# Mutating a minibinder against a TRZ/ATZ family protein

The starting design was a helical minibinder of 64 residues with no reliably predicted position on its target, a TRZ/ATZ family protein from an Acidobacteriota bacterium.

Target sequence: MPFHPTHLNLPLTGAVLDGLRAGDSVELSGAVISFRDATAARLMRALEAGEPLPVSLKNEILYAVGPSPPKPGQIIGSAGPTTTARMARFLPTLFAAGVRAVIGKGELHGDEMTPFLTHGAVYFAAIGGLGALLAKQISSATVVGYDDLGPEALYALEITAFPAVVIIDRQGRNFHETARAHWKRR

Starting binder: MISAKEILDFFEEARGYGGPAEIFANSLTVEELKEALKEIKEENPDLYEYLVADAKEAVRKKRQ

Folding the sequences together gives this model.
Amino acid sequence: MPFHPTHLNLPLTGAVLDGLRAGDSVELSGAVISFRDATAARLMRALEAGEPLPVSLKNEILYAVGPSPPKPGQIIGSAGPTTTARMARFLPTLFAAGVRAVIGKGELHGDEMTPFLTHGAVYFAAIGGLGALLAKQISSATVVGYDDLGPEALYALEITAFPAVVIIDRQGRNFHETARAHWKRR
Amino acid sequence: MISAKEILDFFEEARGYGGPAEIFANSLTVEELKEALKEIKEENPDLYEYLVADAKEAVRKKRQ
């Protein structure tokens, strides 16, 4: 009974997002959209041109996955998160298109935090950081766009009880800053 | 039962993975981290368990 993460069923409502606080332990279940550099660039071009997207980004959560081809018998290759900072330049446009949160890894600094703060988006950091652990939490992966990009295609992933911590909440609190403010020696 | 020293060693070894344990630890000195972990274990055991699990997985991956 001492371990009770908040169970969140996707998609997240505005009310649920407003209730999340930096430092919250969560388990995420439902569909997320996987993106990598090539997919993000393709989405940016489509949005800039006013072209239809392969899937609606409204109220979606993006999972920033590092490049890895699947090994035989795997649904996808290594599903470990990539650093969110690598995607930071795409995030203003993606959040404006309706994306509400990102699952990734790595600390964000300075201008990298600005899109989250501006759009009231949430940053989740995945527990474990390891593809093998997180792959058990991914039950399916379906190409939903840009299939010519092969492993870099736009995927819809079904995740189950995916463990994460809220790093940036909608009120602009940062887990790093919250730790400094609360636990710094006085 | 994992000792406080073992937990701190895991957090120090987790550097570079970018998980929540590293993000948390980067803001604190070792002494501040010791105090924070004691307080978190009492006040927010769910977060404590996640941070410990994250640090352990990061160390396990690093040793591969």

All structures and outcomes here came from computation, not from an assay. Each mutant was made from, and compared with, the working design, meaning the best binder so far. Residues belong to the binder unless assigned to the target.

1. The mutant combining Ser27 to Phe, Asp46 to Trp and Tyr50 to Phe was greatly improved in predicted binding. Phe27, in helix 2, lay against target Arg180. In helix 4, Trp46 settled among target residues including Phe3, Pro5 and Pro163 and hydrogen-bonded to target Glu27, while Phe50 covered target Ala126, Ile127 and Pro163 through Val165. Burying aromatic rings probably helped, though no single mutation could be credited. This became the working design.

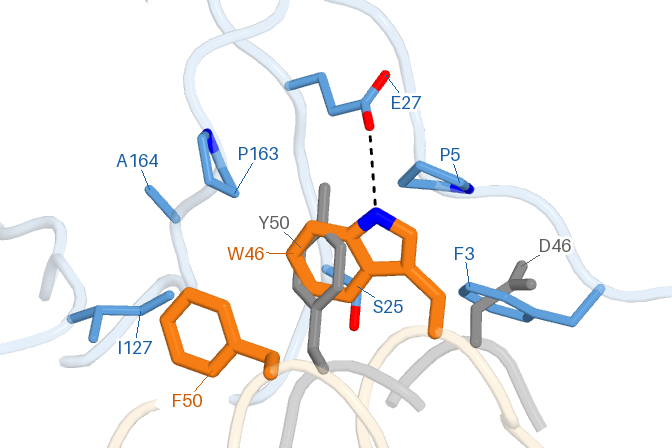
Tyr50 to Phe and Asp46 to Trp (old side chains gray, new orange), with target residues including Phe3, Glu27 and Ile127 in blue. The close-ups each come from a single predicted structure, whose polar contacts are dashed; the description keeps to bonds found in a majority of the models.

2. According to the model, Pro20 to Ile, Ala36 to Val and Pro45 to Ala likely diminished binding greatly. Pro20 had rested on target Ala126 and Ala36 on target Trp183, while Pro45 grazed target Phe3. The mutant could not be placed reliably, which these few contacts did not explain.

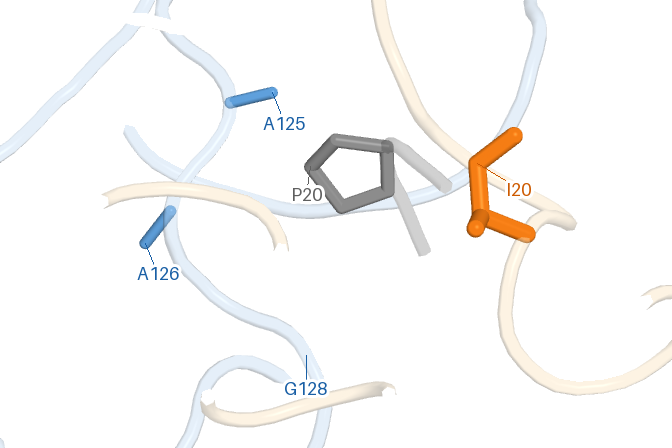
Pro20 to Ile, overlaid on the earlier pose beside target Ala125, Ala126 and Gly128.

3. With Glu32 to Trp, Trp46 to Leu and Lys61 to Tyr, the binder was expected to grip far more loosely than the working design. No dependable pose remained. Glu32 had formed a salt bridge with target Lys184, and leucine could replace neither the broad ring nor the side-chain hydrogen bond of Trp46; either loss may have mattered.

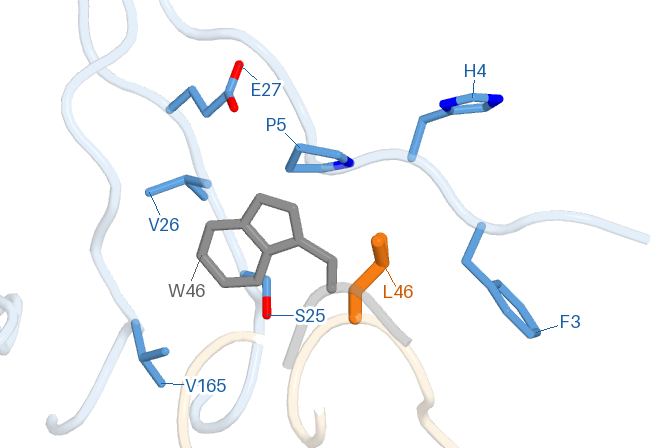
Trp46 to Leu near target Phe3, Pro5 and Glu27.

4. For Pro20 to Val, Ile23 to Val and Phe27 to Arg, predicted binding was sharply down, and the placement became uncertain. Ile23 had leaned on target Phe175 and His176, which a shorter valine might reach less well. Arg27 may also have brought a like charge beside target Arg180.

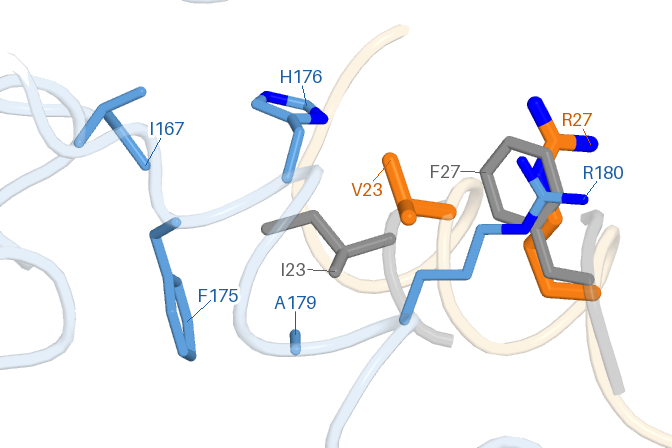
Phe27 to Arg and Ile23 to Val, overlaid on the earlier pose near target Phe175, His176 and Arg180.

5. The mutant bearing Glu32 to Lys, Glu39 to Gly and Asn44 to Phe was severely impaired in modelled binding and had no settled position. Possible causes were the reversed charge beside target Lys184, a flexible glycine in helix 3, and the loss of the hydrogen bond from loop residue Asn44 to target Ser25.

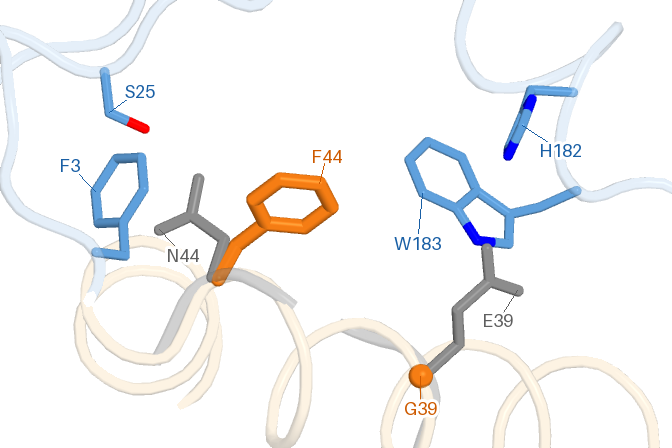
Asn44 to Phe and Glu39 to Gly, overlaid on the earlier pose near target Phe3, Ser25 and Trp183.

6. By the model's account, Glu39 to Asp, Phe50 to Asp and Asp54 to Lys likely weakened binding greatly, leaving no clear pose. Aspartate presumably suited the nonpolar patch beneath Phe50 poorly, since burying a charge is costly. Lysine also could not accept a hydrogen bond from the backbone of target Gly128, the former partner of Asp54.

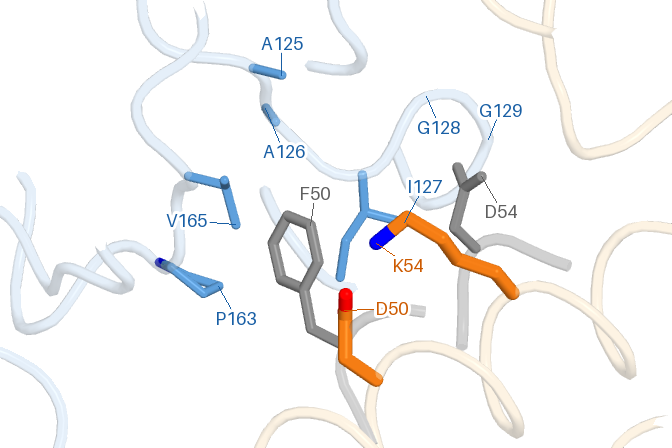
Phe50 to Asp and Asp54 to Lys, overlaid on the earlier pose near target Ile127, Gly128 and Val165.

7. Once Leu28 to Ala, Glu43 to Leu and Phe50 to Ser were made, the predicted grip was far looser and the docking uncertain. Loop residue Leu28 had lain against target Trp183 and Lys184, whereas Glu43 only brushed target Phe3. Shrinking Leu28 and Phe50 probably removed useful nonpolar surface.

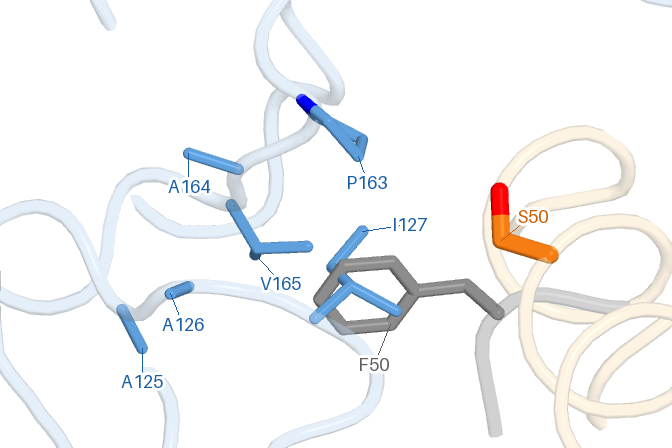
Phe50 to Ser near target Ile127, Pro163 and Val165.

8. The prediction for Tyr17 to Trp, Phe24 to Met and Glu39 to Asp was a steep fall in binding, without a trustworthy pose. Phe24 had spanned target Phe175, Ala179 and Trp183, and flexible methionine may have fitted that helical face less well than a flat ring. The other mutations could also have contributed.

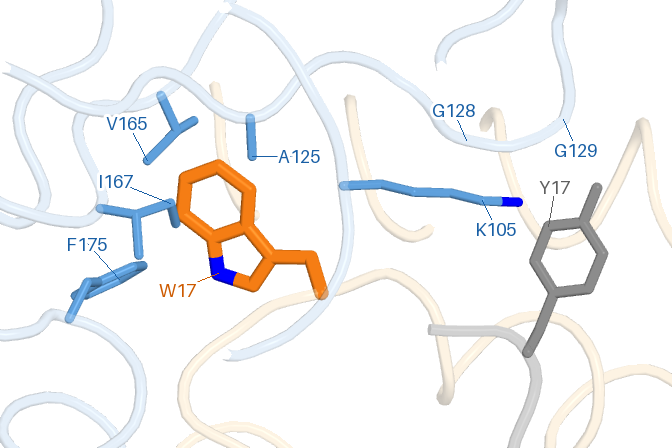
Tyr17 to Trp, overlaid on the earlier pose near target Lys105, Gly128 and Gly129.

9. The mutant with Ala4 to Glu, Pro20 to Ile and Ala36 to Val was greatly improved in computed binding and became the working design. Ile20 reached a hydrophobic patch of target Val165, Ile167 and Phe175, and Val36 stayed on target Trp183. Phe27 gained packing against target Ala179, Trp183 and Lys184 as Leu28 drew away. Only Glu4 distinguished this from mutant 2, yet it sat in helix 1 without lasting target contact, so the contacts did not explain the reversal.

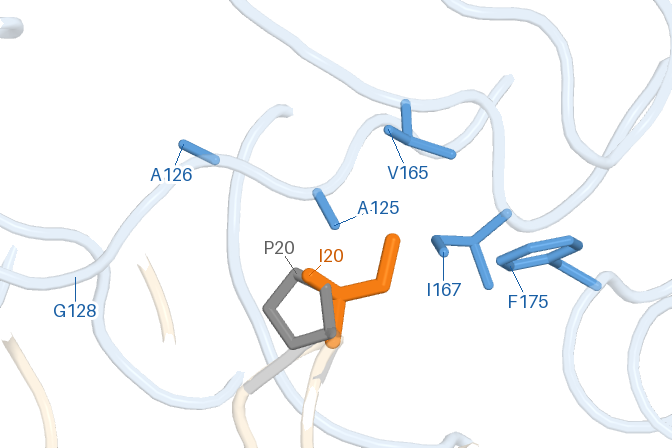
Pro20 to Ile near target Ala126, Val165, Ile167 and Phe175.

10. The model indicated that Ile40 to Met, Glu43 to Pro and Ala53 to Tyr likely reduced binding greatly, and it found no convincing placement. Proline may have distorted helix 3, where Ile40 had met target Trp183. Tyrosine may have been too bulky where Ala53 had fitted against target Ile127.

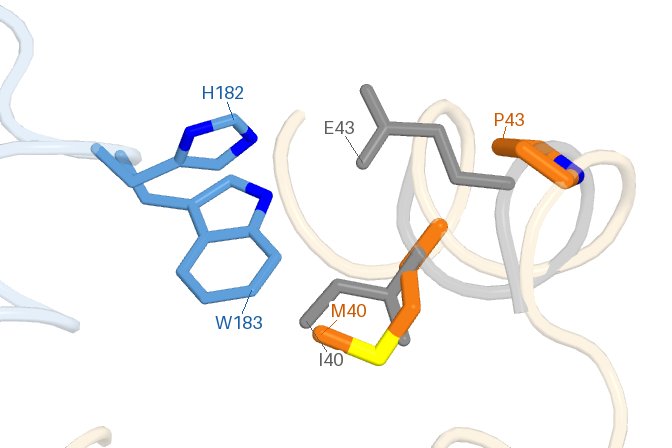
Glu43 to Pro and Ile40 to Met, overlaid on the earlier pose beside target His182 and Trp183.

11. After Tyr17 to Trp and Leu47 to Glu, the binder was expected to hold far more loosely, and its position was unresolved. Loop residue Tyr17 had rested on target Gly128, and Leu47 had skimmed target Ser25 and Val165. A larger ring or a charge near nonpolar surface could have been responsible; Trp17 was never tested alone.

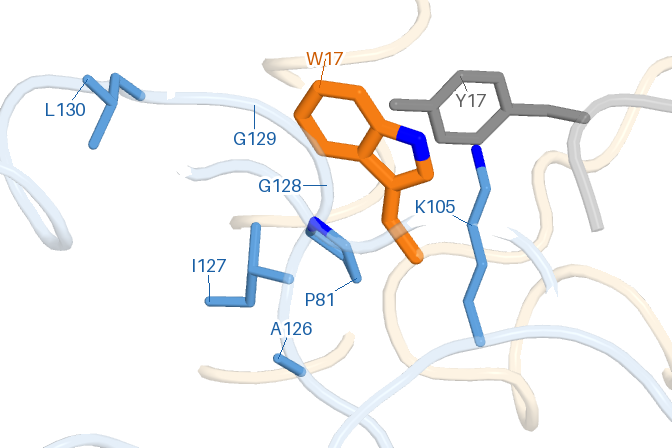
Tyr17 to Trp, overlaid on the earlier pose near target Lys105, Ile127 and Gly128.

12. For Ile2 to Leu and Lys61 to Tyr, predicted binding was up, and both entered the working design. Neither residue at position 2 made steady target contact, nor did Lys61 at this stage. Tyr61, near the end of helix 4, lay on target Gly129 and Leu130. Its ring covering that loop was the likelier, though unisolated, cause.

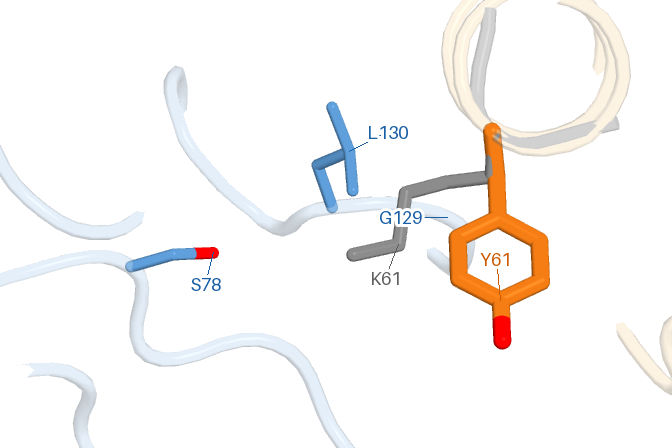
Lys61 to Tyr near target Ser78, Gly129 and Leu130.

13. The mutant carrying Leu28 to Gln and Glu32 to Trp was impaired in modelled binding. Trp32 lay against target Lys184 and Arg185 but lacked the salt bridge Glu32 had made to target Arg186, suggesting that this basic tail preferred an acidic partner. Gln28 made no lasting contact, and Phe27 lost much of its packing.

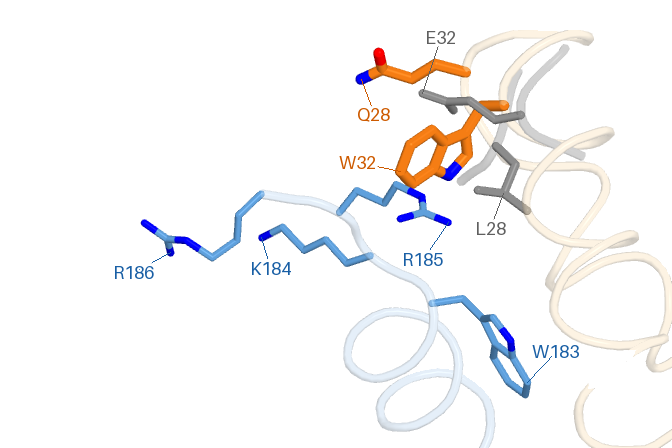
Glu32 to Trp and Leu28 to Gln beside target Trp183 through Arg186.

14. Judging by the model, Glu13 to His, Phe27 to Glu and Trp46 to Glu likely diminished binding greatly. Position 13 stayed out of the interface. Glu27 formed a salt bridge with target Arg180 and Glu46 hydrogen-bonded to the backbone of target His4, but both covered less of the target. New polar bonds apparently could not replace aromatic packing.

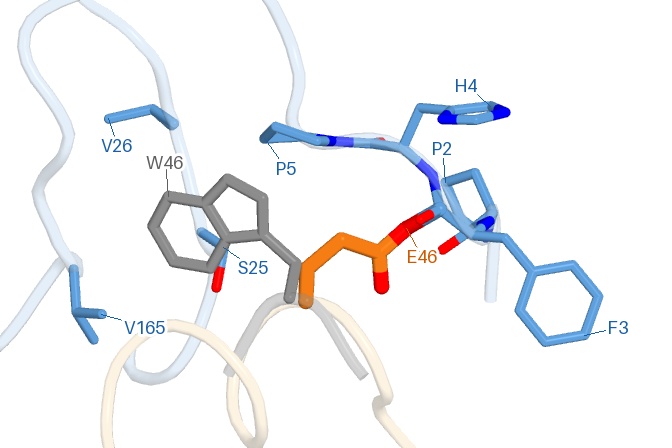
Trp46 to Glu near target Phe3, His4 and Pro5.

15. With Ile23 to Asp, Val36 to Ala and Tyr61 to Arg in place, the computed grip was far looser. Asp23 hydrogen-bonded to target His176 but left target Phe175, and Arg61 missed target Leu130. Ala36 still met target Trp183, although Phe27 no longer did. Thinner nonpolar packing at several sites was a plausible cause.

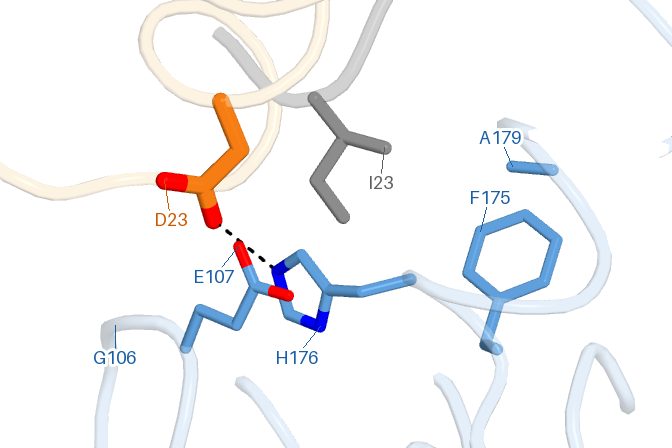
Ile23 to Asp near target Phe175, His176 and Ala179.

16. The prediction for Glu39 to Ala, Ile40 to Val and Asn44 to Trp was a large drop in binding, with no credible pose. The mutations removed the salt bridge from Glu39 to target Arg185, shortened a side chain on target Trp183, and put a bulky ring where Asn44 had hydrogen-bonded to target Ser25. Any of these might have contributed.

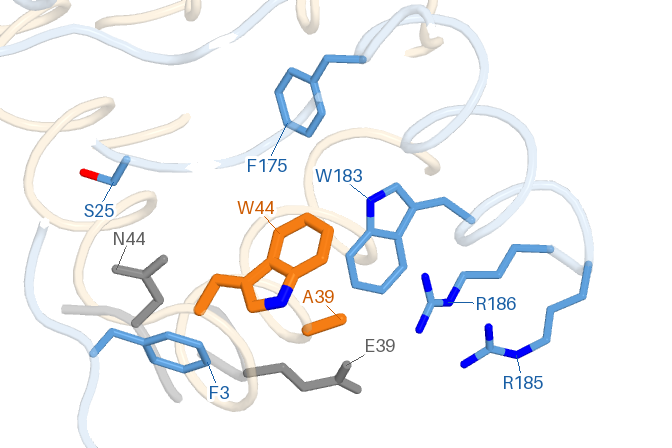
Asn44 to Trp and Glu39 to Ala near target Phe3, Ser25 and Arg185.

17. The mutant combining Glu43 to Leu, Phe50 to Val and Tyr61 to Phe was impaired in predicted binding. Leu43, like the glutamate, only grazed target Phe3. Val50 retained just target Ile127, and Phe61 lost target Leu130. The shrunken contact suggested that position 50 needed size as well as hydrophobicity.

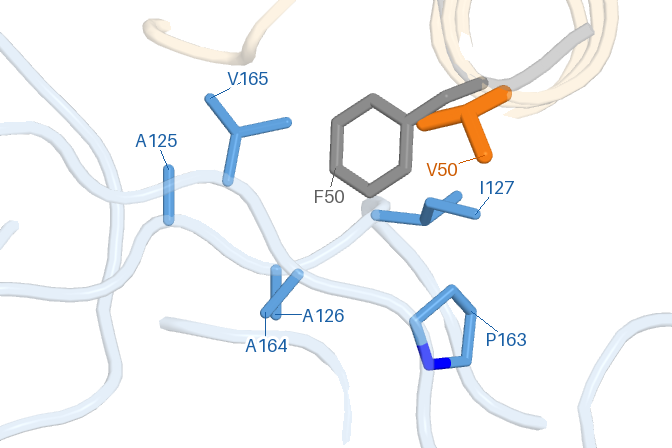
Phe50 to Val near target Ile127, Pro163 and Val165.

Mutant 12 was the best design overall, with a confidently modelled interface and far better predicted binding than the start. Its new residues were Leu2, Glu4, Ile20, Phe27, Val36, Trp46, Phe50 and Tyr61.

Final binder: MLSEKEILDFFEEARGYGGIAEIFANFLTVEELKEVLKEIKEENPWLYEFLVADAKEAVRYKRQ

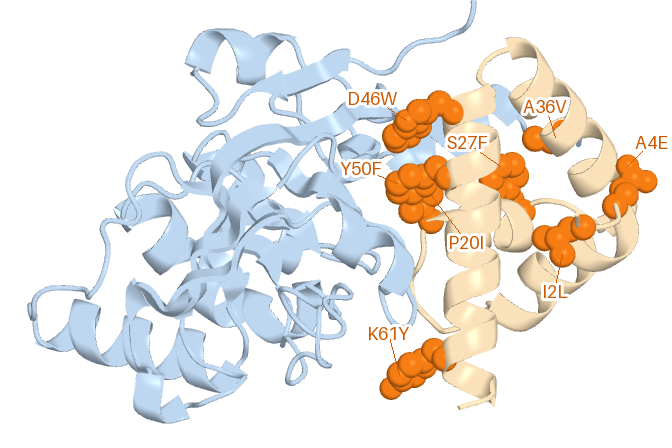
The final complex, with the target pale blue, the binder pale orange and side chains that differ from the start as orange spheres.

The predictions favored broad nonpolar packing, although mutations came in groups and individual preferences remained inferences. On helix 4, this meant large aromatics: Trp46 between target Phe3, Pro5 and Pro163, Phe50 across target Ile127 and Val165, and Tyr61 on target Gly129 and Leu130. Along the target helix bearing Phe175 and Trp183, it meant branched Ile20, Ile23, Val36 and Ile40 with aromatic Phe24 and Phe27. The Ile20 and Val36 pair helped only alongside Glu4.

The favored polar residues were acidic Glu32 and Glu39 facing the target's basic tail, Asn44 bonding to target Ser25, and Asp54 bonding to the backbone of target Gly128. The predictions argued against charged or smaller side chains at positions 23, 27, 46 and 50, bulky rings at 44 and 53, tryptophan at 17, and glycine or proline in helix 3.